# Minibinder design against an actinomycete SnoaL-like domain-containing protein

Target sequence: MTDVHEIEQLLYRYAIAIDTRNWDLLDSCFTPDAAIVMSVAGRYPTPAHYRDKAKVVLAGLDATHHVFSAVTVQVDGDRATAHSYYQAQHCRNALAPRSLFLIGGWVDDELTRVDGRWLISSRRGTAVWFDGNPAVLDMDVQPGANPALLA

Starting binder sequence: SAELRAAIKAAIMQVYQLFDVLDTSDPDADDIVEELIEVRKKLADAWVEEDEEAYQALKKRYDELFEEAEARQ

Predicted starting complex, target first:
Amino acid sequence: MTDVHEIEQLLYRYAIAIDTRNWDLLDSCFTPDAAIVMSVAGRYPTPAHYRDKAKVVLAGLDATHHVFSAVTVQVDGDRATAHSYYQAQHCRNALAPRSLFLIGGWVDDELTRVDGRWLISSRRGTAVWFDGNPAVLDMDVQPGANPALLA
Amino acid sequence: SAELRAAIKAAIMQVYQLFDVLDTSDPDADDIVEELIEVRKKLADAWVEEDEEAYQALKKRYDELFEEAEARQ
């Protein structure tokens, strides 16, 4: 089960990259021309565009925590598709007492094997529900007070 | 009120649902997508401030964008 396991680990690498603000690790998850669409955040024609926007949004957040589950993978040679459930908690302490915004939904990925490694070549994130304060993700809100997460 | 916040939350979910459909049908819909993102951001502000006037205006704008998206099909 090497391909399915590898693709699951790739999803976890993405979650770690976002939650730790590791931008090189985030780029490592995608082919350079991967299109990314996140219904909560918009369209990103490349991973570089996605990373640059994520830097701005996450600079305002004190913490995020992404959880992937229920991963279903179909492999066809050097191509694959994956459907996974996610929950993403977001925290912006400046908005206390309503500092949390939790999104639940799913991600549909197309993947290709490049130089023996699986990479995401197309991603679509679908928000199904949320709870909490939707202004937590508003890029126009002042950045949080935790500069260590920004370094 | 709790009722206003529930209505605003429902409007935000409508924005997400329309954005999801647009993304699969037309790469030239980027102008509508950009406006929907702004509507969503302002709905979040209206949720925080419990601003009914803003909510009503934004819901109307959403309805106009929805009709524009359908007309481009």

All structures and effects on binding described here are computed predictions, not measurements.

## Ile12 to Leu, Met13 to Ile, Asp23 to Glu and Val33 to Ile

Once these four substitutions are in the binder, predicted affinity is far lower, and the starting design remains the running best. In that design, binder helix 1 lays Ile12 against target Phe130 and Pro134, and Met13 along the target strand from Val128 to Phe130. Binder Asp23 forms a salt bridge with target Arg43, while Val33, in helix 2, has no lasting contact. The variant cannot be placed reliably, so the cause is unresolved.

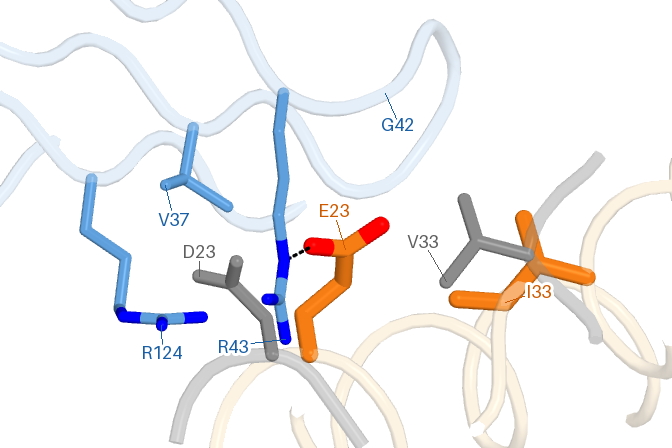
Asp23 to Glu and Val33 to Ile near target Val37, Arg43 and Arg124, with old side chains in gray, new ones in orange and target residues in blue. Each close-up shows one of several predicted models, with close polar atoms joined by dashes; the discussion ignores those that don't recur across predictions.

## Lys9 to Arg and Thr24 to Gln

This variant's affinity is estimated to be lower than that of the running best. Binder Lys9 originally lies against target Phe130 and hydrogen bonds to its backbone, and binder Thr24 touches target Arg124. Both replacements are larger and may fit less well, but the variant's position is too uncertain to tell.

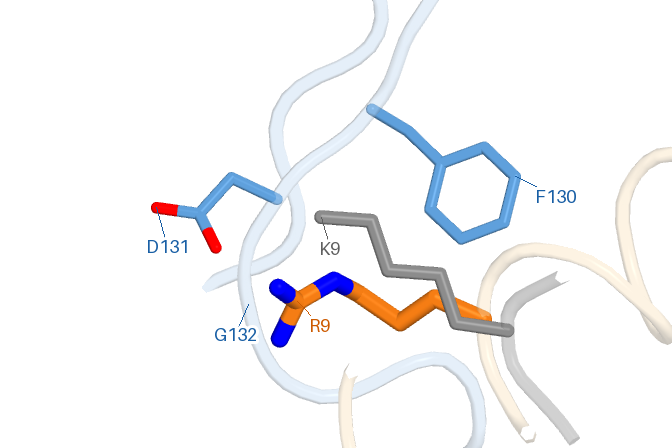
Lys9 to Arg beside target Phe130, Asp131 and Gly132.

## Lys9 to Arg, Met13 to Glu, Leu22 to His and Val33 to Pro

For this variant, predicted affinity declines steeply. No dependable binding arrangement emerges. Binder Glu13 would bring a charge to the largely hydrophobic target stretch from Val128 to Phe130, and Pro33 could distort helix 2. Either may contribute, as may Arg9 or the replacement of Leu22, which has a backbone hydrogen bond with target Arg43.

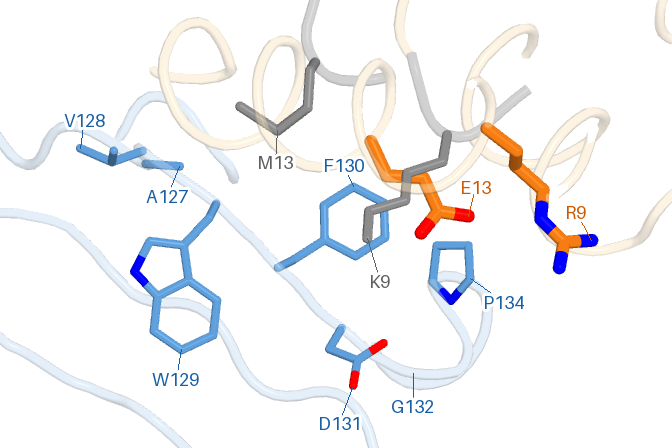
Met13 to Glu and Lys9 to Arg near target Val128, Trp129 and Phe130, with the variant laid onto the earlier design's pose.

## Arg5 to Trp

Here Arg5 to Trp sharply lowers predicted binding. Binder Arg5, early in helix 1, rests against target Arg98 despite their shared positive charge. Removing that repulsion looks attractive, yet the tryptophan variant has no well-defined place on the target. The contacts do not explain why.

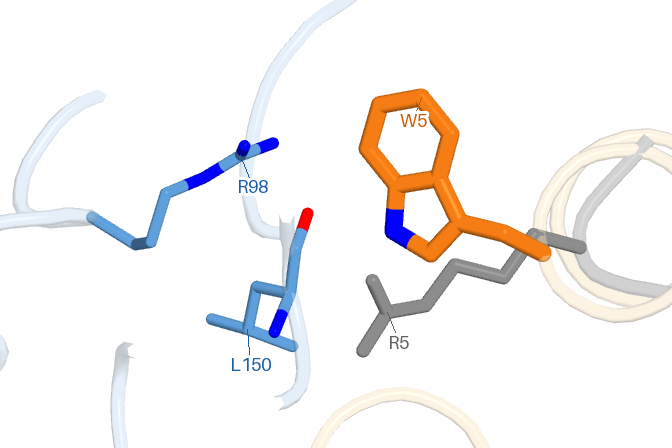
Arg5 to Trp near target Arg98 and Leu150.

## Tyr16 to His

Under Tyr16 to His, predicted affinity holds about steady, and the running best is retained. Binder Tyr16, midway along helix 1, touches target Val40 and Phe130; the smaller histidine keeps only Val40. The binder shifts, and its Arg40 gains a hydrogen bond to the backbone of target Pro134 while its Phe19 leaves target Gly42. Gains and losses may roughly cancel.

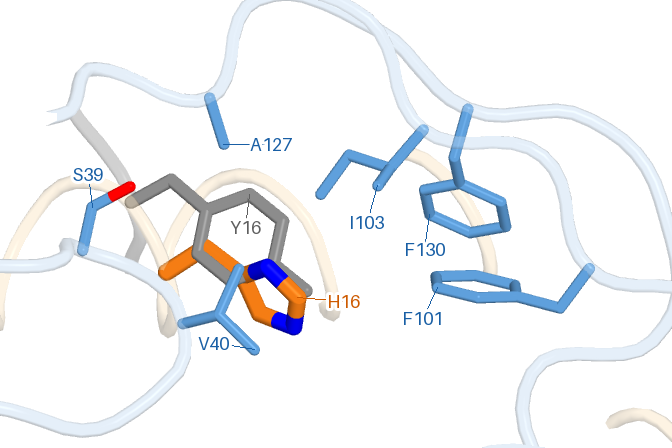
Tyr16 to His near target Val40, Ala127 and Phe130.

## Val33 to Leu

Per the model, binding after Val33 to Leu moves upward, and this variant becomes the running best. Leucine extends farther from binder helix 2 and reaches target Arg43, which valine does not. Arginine offers a hydrocarbon stem as well as a charge, and covering it plausibly explains the gain. Leucine also favors helices more than valine does. Elsewhere, binder Asp45 no longer sits close to the like-charged target Asp138.

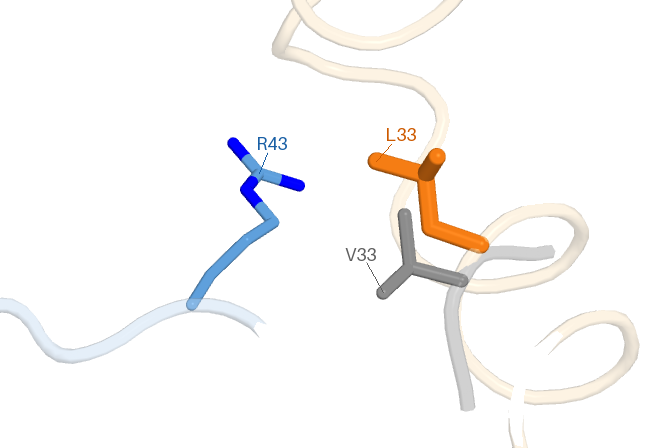
Val33 to Leu beside target Arg43.

## Phe19 to Gln and Arg40 to Phe

Once Phe19 to Gln and Arg40 to Phe are in the sequence, expected affinity is much lower. In the running best, binder Phe19 covers target Ser39 and Gly42, and binder Arg40, in helix 2, hydrogen bonds to the backbone of target Ser39 and Val40. Glutamine lacks the flat ring, and a phenylalanine side chain cannot donate those bonds. Either loss could explain why the variant finds no convincing fit.

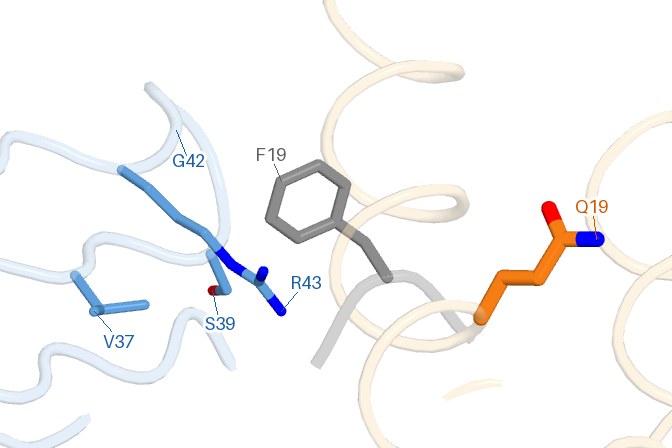
Phe19 to Gln near target Val37, Ser39, Gly42 and Arg43.

## Lys9 to Ile, Asp23 to Glu, Arg40 to Leu and Ala44 to Phe

This variant's affinity is estimated to be far below that of the running best. Its placement is unreliable, so any explanation is tentative. Binder Ile9 and Leu40 lack the donors that bond to target backbone, and Glu23 lengthens a side chain already bridging target Arg43 and Arg124. Phe44 may crowd target Pro134 and Ala135, against which the small alanine sits.

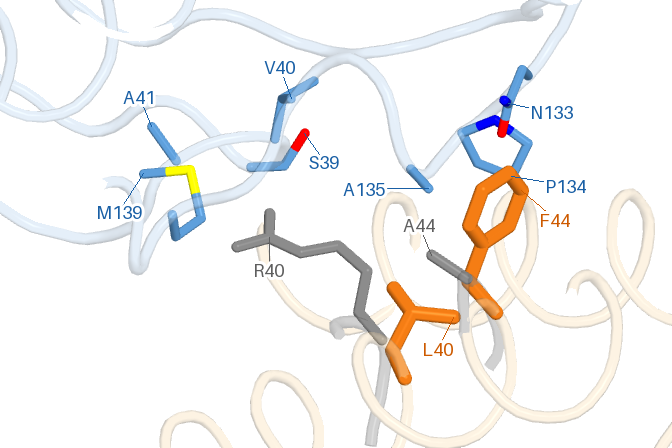
Ala44 to Phe and Arg40 to Leu near target Val40, Pro134 and Ala135, with the variant laid onto the earlier design's pose.

## Pro27 to Ile and Ala44 to Val

For this variant, computed affinity declines. Binder Pro27, in the loop between helices 1 and 2, has a backbone hydrogen bond with target Arg43 that isoleucine loses, perhaps because proline shapes the loop. Binder Val44 keeps alanine's contacts with target Pro134 and Ala135, but binder Ile12 loses Pro134. Either substitution could be responsible.

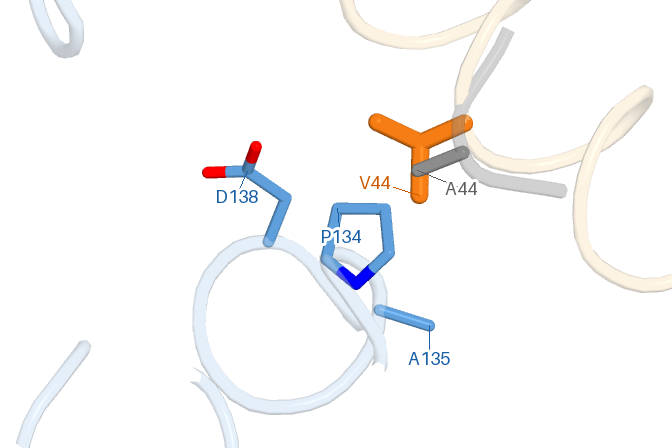
Ala44 to Val beside target Pro134, Ala135 and Asp138.

## Asp23 to Asn and Lys41 to Leu

Here Asp23 to Asn and Lys41 to Leu greatly lower predicted binding. Both remove charges used in salt bridges: binder Asp23 pairs with target Arg43 and Arg124, and binder Lys41, in helix 2, with target Asp140. The variant's orientation is uncertain, and the pair does not show that either charge is individually needed.

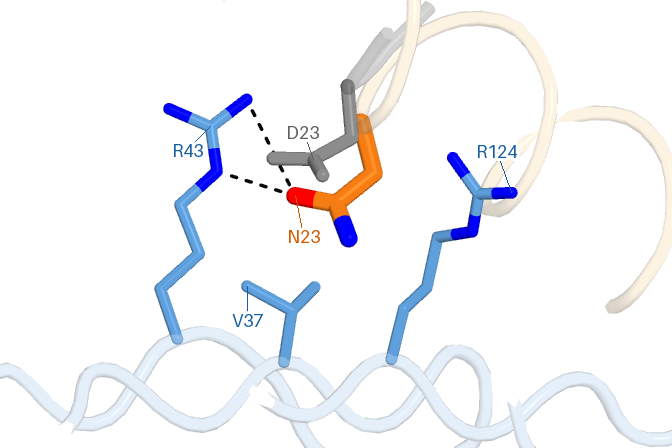
Asp23 to Asn near target Val37, Arg43 and Arg124.

## Tyr16 to Trp, Asp23 to Tyr, Ala44 to Ser and Val48 to Ile

Under these substitutions, predicted affinity goes down. Binder Trp16 extends tyrosine's footprint on target Val40 and Ala127 to Phe101 and Val128 through Phe130. Binder Tyr23 trades salt bridges for contact with target Val37 and Arg43, Ser44 hydrogen bonds to target Asp138, and Ile48 meets target Ala135 more fully. Binder Met13 loses target Val128. The contacts do not clearly explain the decline, but a broader footprint is evidently not enough.

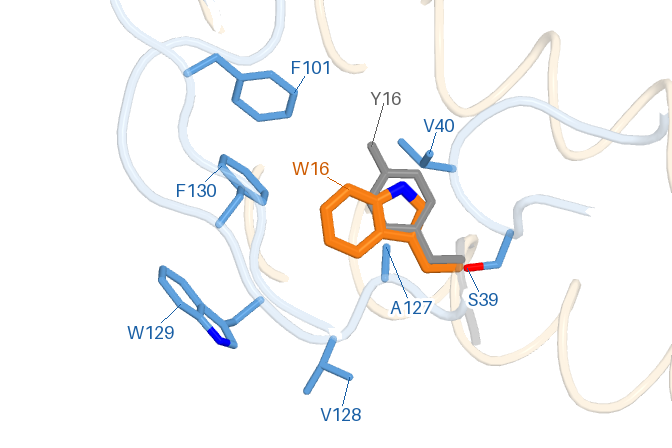
Tyr16 to Trp among target Val40, Phe101 and Ala127 through Phe130.

## Tyr16 to Ile, Val21 to Glu, Ile37 to Leu and Asp45 to Ala

Per the model, binding after these substitutions moves upward, and all four carry into the new running best. Binder Ile16 sits against target Ser39 and Val40, giving up Ala127. In helix 2, Leu37 settles onto target Gly42, which isoleucine only grazes. These aliphatic side chains may fit the target's small residues more closely. Binder Glu21 and Ala45 make no lasting contact, though both favor helices more than their predecessors. No substitution can be credited alone.

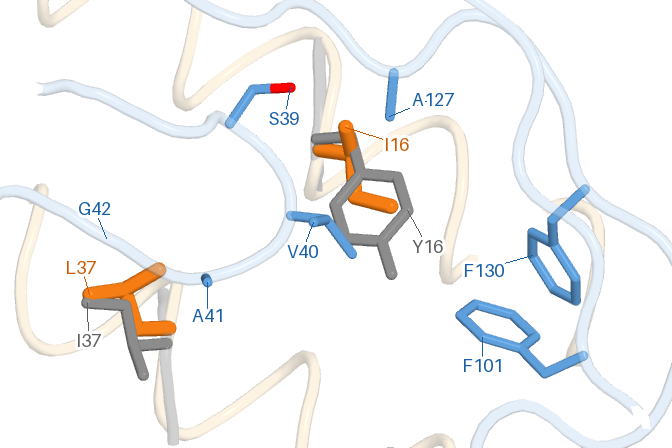
Tyr16 to Ile and Ile37 to Leu near target Ser39, Val40, Ala41 and Gly42.

## Phe66 to Lys

Once Phe66 to Lys is in the sequence, predicted affinity is essentially unchanged, and it is not carried forward. Neither side chain engages the target from this position in binder helix 3. Elsewhere, binder Asp20 gains a hydrogen bond to target Thr126 and binder Asp23 loses its salt bridges, hinting that those bridges are dispensable.

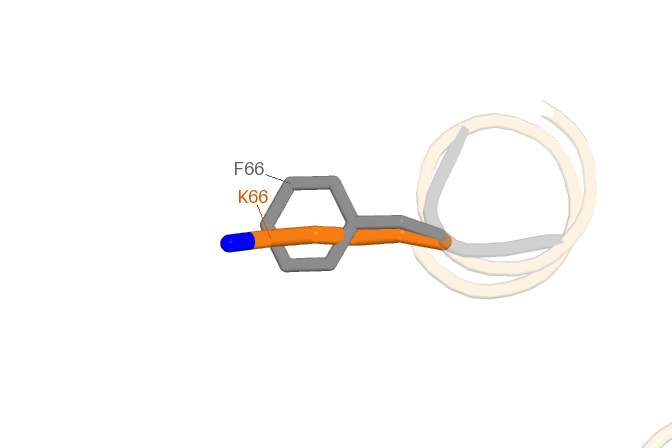
Phe66 to Lys, with no target residue close enough to be drawn.

## Asp23 to Ala and Glu49 to Trp

This variant's affinity is estimated to be higher than that of the running best, which it replaces. Binder Ala23 gives up the salt bridges but nestles against target Val37 and Arg43, with a backbone hydrogen bond to the latter. Binder Asp26 gains a backbone bond to that arginine too. In helix 2, Trp49 reaches target Met139 and Leu149, a hydrophobic patch that glutamate leaves unused. A closer approach at one end and added nonpolar contact at the other could both help.

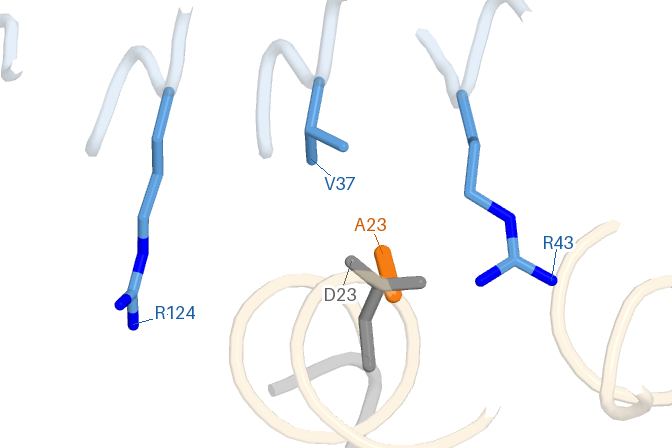
Asp23 to Ala near target Val37, Arg43 and Arg124.

## Lys9 to Gln and Arg40 to Gln

For this variant, predicted affinity declines sharply. Binder Gln9 preserves lysine's contact and hydrogen bond with target Phe130. Binder Gln40, shorter and uncharged, only brushes target Ser39 and Val40, losing arginine's bond to the Val40 backbone and its salt bridge with target Asp138. Binder Trp49 also leaves target Leu149. Position 40 is the likelier cause, though it is not isolated.

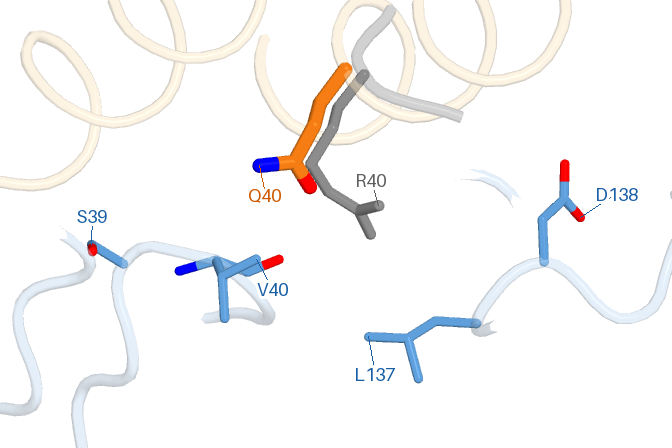
Arg40 to Gln near target Ser39, Val40 and Asp138.

## Arg5 to Asn, Phe19 to Leu, Leu33 to Ala and Ala44 to Val

Here the four substitutions strongly lower predicted binding. No trustworthy arrangement remains. Binder Ala33 is probably too short to reach target Arg43, and Leu19 removes the ring over target Ser39 and Gly42. Their effects cannot be separated from those of binder Asn5, near target Arg98, or the bulkier Val44, at target Pro134.

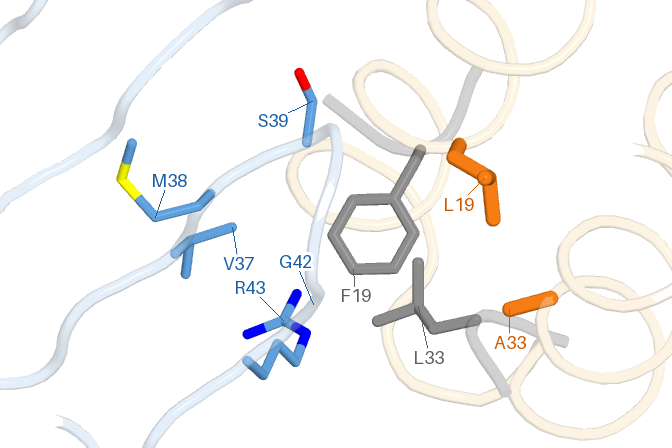
Phe19 to Leu and Leu33 to Ala near target Ser39, Gly42 and Arg43.

## Arg5 to Tyr and Leu37 to Phe

Under Arg5 to Tyr and Leu37 to Phe, predicted affinity goes far down. Binder Tyr5 replaces a like-charge encounter with a hydrogen bond to target Arg98, and Phe37 touches target Ala41 as leucine does. However, binder Ala23 no longer rests against target Val37 and Arg43, nor binder Arg40 against target Val40. The larger ring at 37 may prop the surfaces apart, although Tyr5 could also contribute.

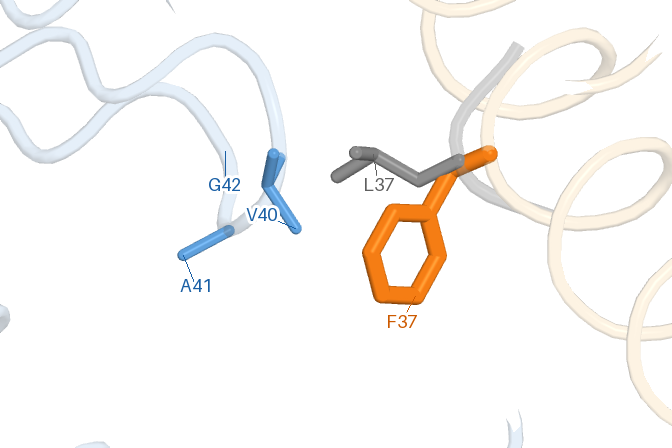
Leu37 to Phe beside target Val40, Ala41 and Gly42.

## Phe19 to Trp and Ala44 to Pro

Per the model, binding after Phe19 to Trp and Ala44 to Pro moves steeply downward. Binder Trp19 adds target Val37 and Arg43 to phenylalanine's contacts, but binder Ile16 loses target Val40, Ala23 loses target Val37, and Pro27 loses its bond to target Arg43. Binder Pro44 still touches target Pro134 and Ala135, yet cannot donate a helical backbone hydrogen bond. Crowding, helix distortion or both may be responsible.

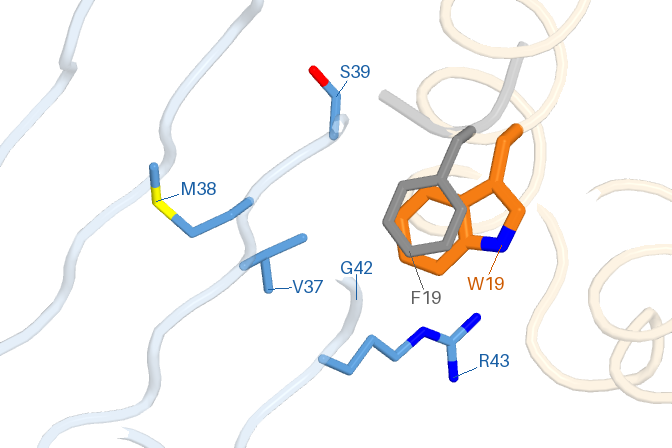
Phe19 to Trp near target Val37, Ser39, Gly42 and Arg43.

## The final design and what the predictions favor

The best design overall is the Asp23 to Ala and Glu49 to Trp variant, which also carries Ile16, Glu21, Leu33, Leu37 and Ala45. It is predicted to bind far better than the starting design, with a confidently modelled interface.

Final binder sequence: SAELRAAIKAAIMQVIQLFDELATSDPDADDILEELLEVRKKLAAAWVWEDEEAYQALKKRYDELFEEAEARQ

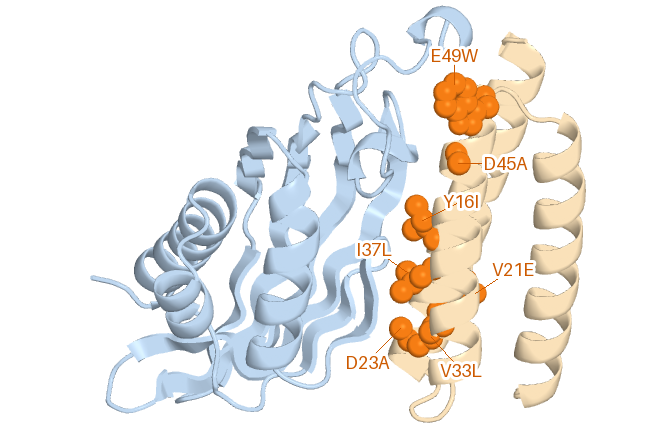
The whole final complex, with the target in pale blue, the binder in pale orange and side chains that differ from the start as orange spheres.

The predictions favor a close, largely nonpolar fit over target Val37 to Arg43. The binder supplies aliphatic residues at 16, 33 and 37, phenylalanine at 19 and alanine at 23, with backbone hydrogen bonds from Ala23, Asp26 and Pro27 to target Arg43. Leu33 is the only gain isolated by a single substitution.

Around target Val128 to Ala135, the favored binder offers hydrophobic Ile12, Met13 and Trp47, a hydrogen bond donor at 9 and a small alanine at 44. Its Trp49 extends the interface to target Met139 and Leu149. Binder Arg40 links the target's Val40 backbone to its Asp138, while binder Asp20 and Asp30 pair with target Arg124 and Arg43, respectively.

The predictions argue against tryptophan at binder position 5 and, less directly, against proline within helix 2 or a larger ring at 37. Every variant replacing binder Arg5, Lys9, Phe19, Arg40 or Ala44 fares worse, though nearly all include other substitutions. Added bulk is best avoided where it displaces neighboring contacts.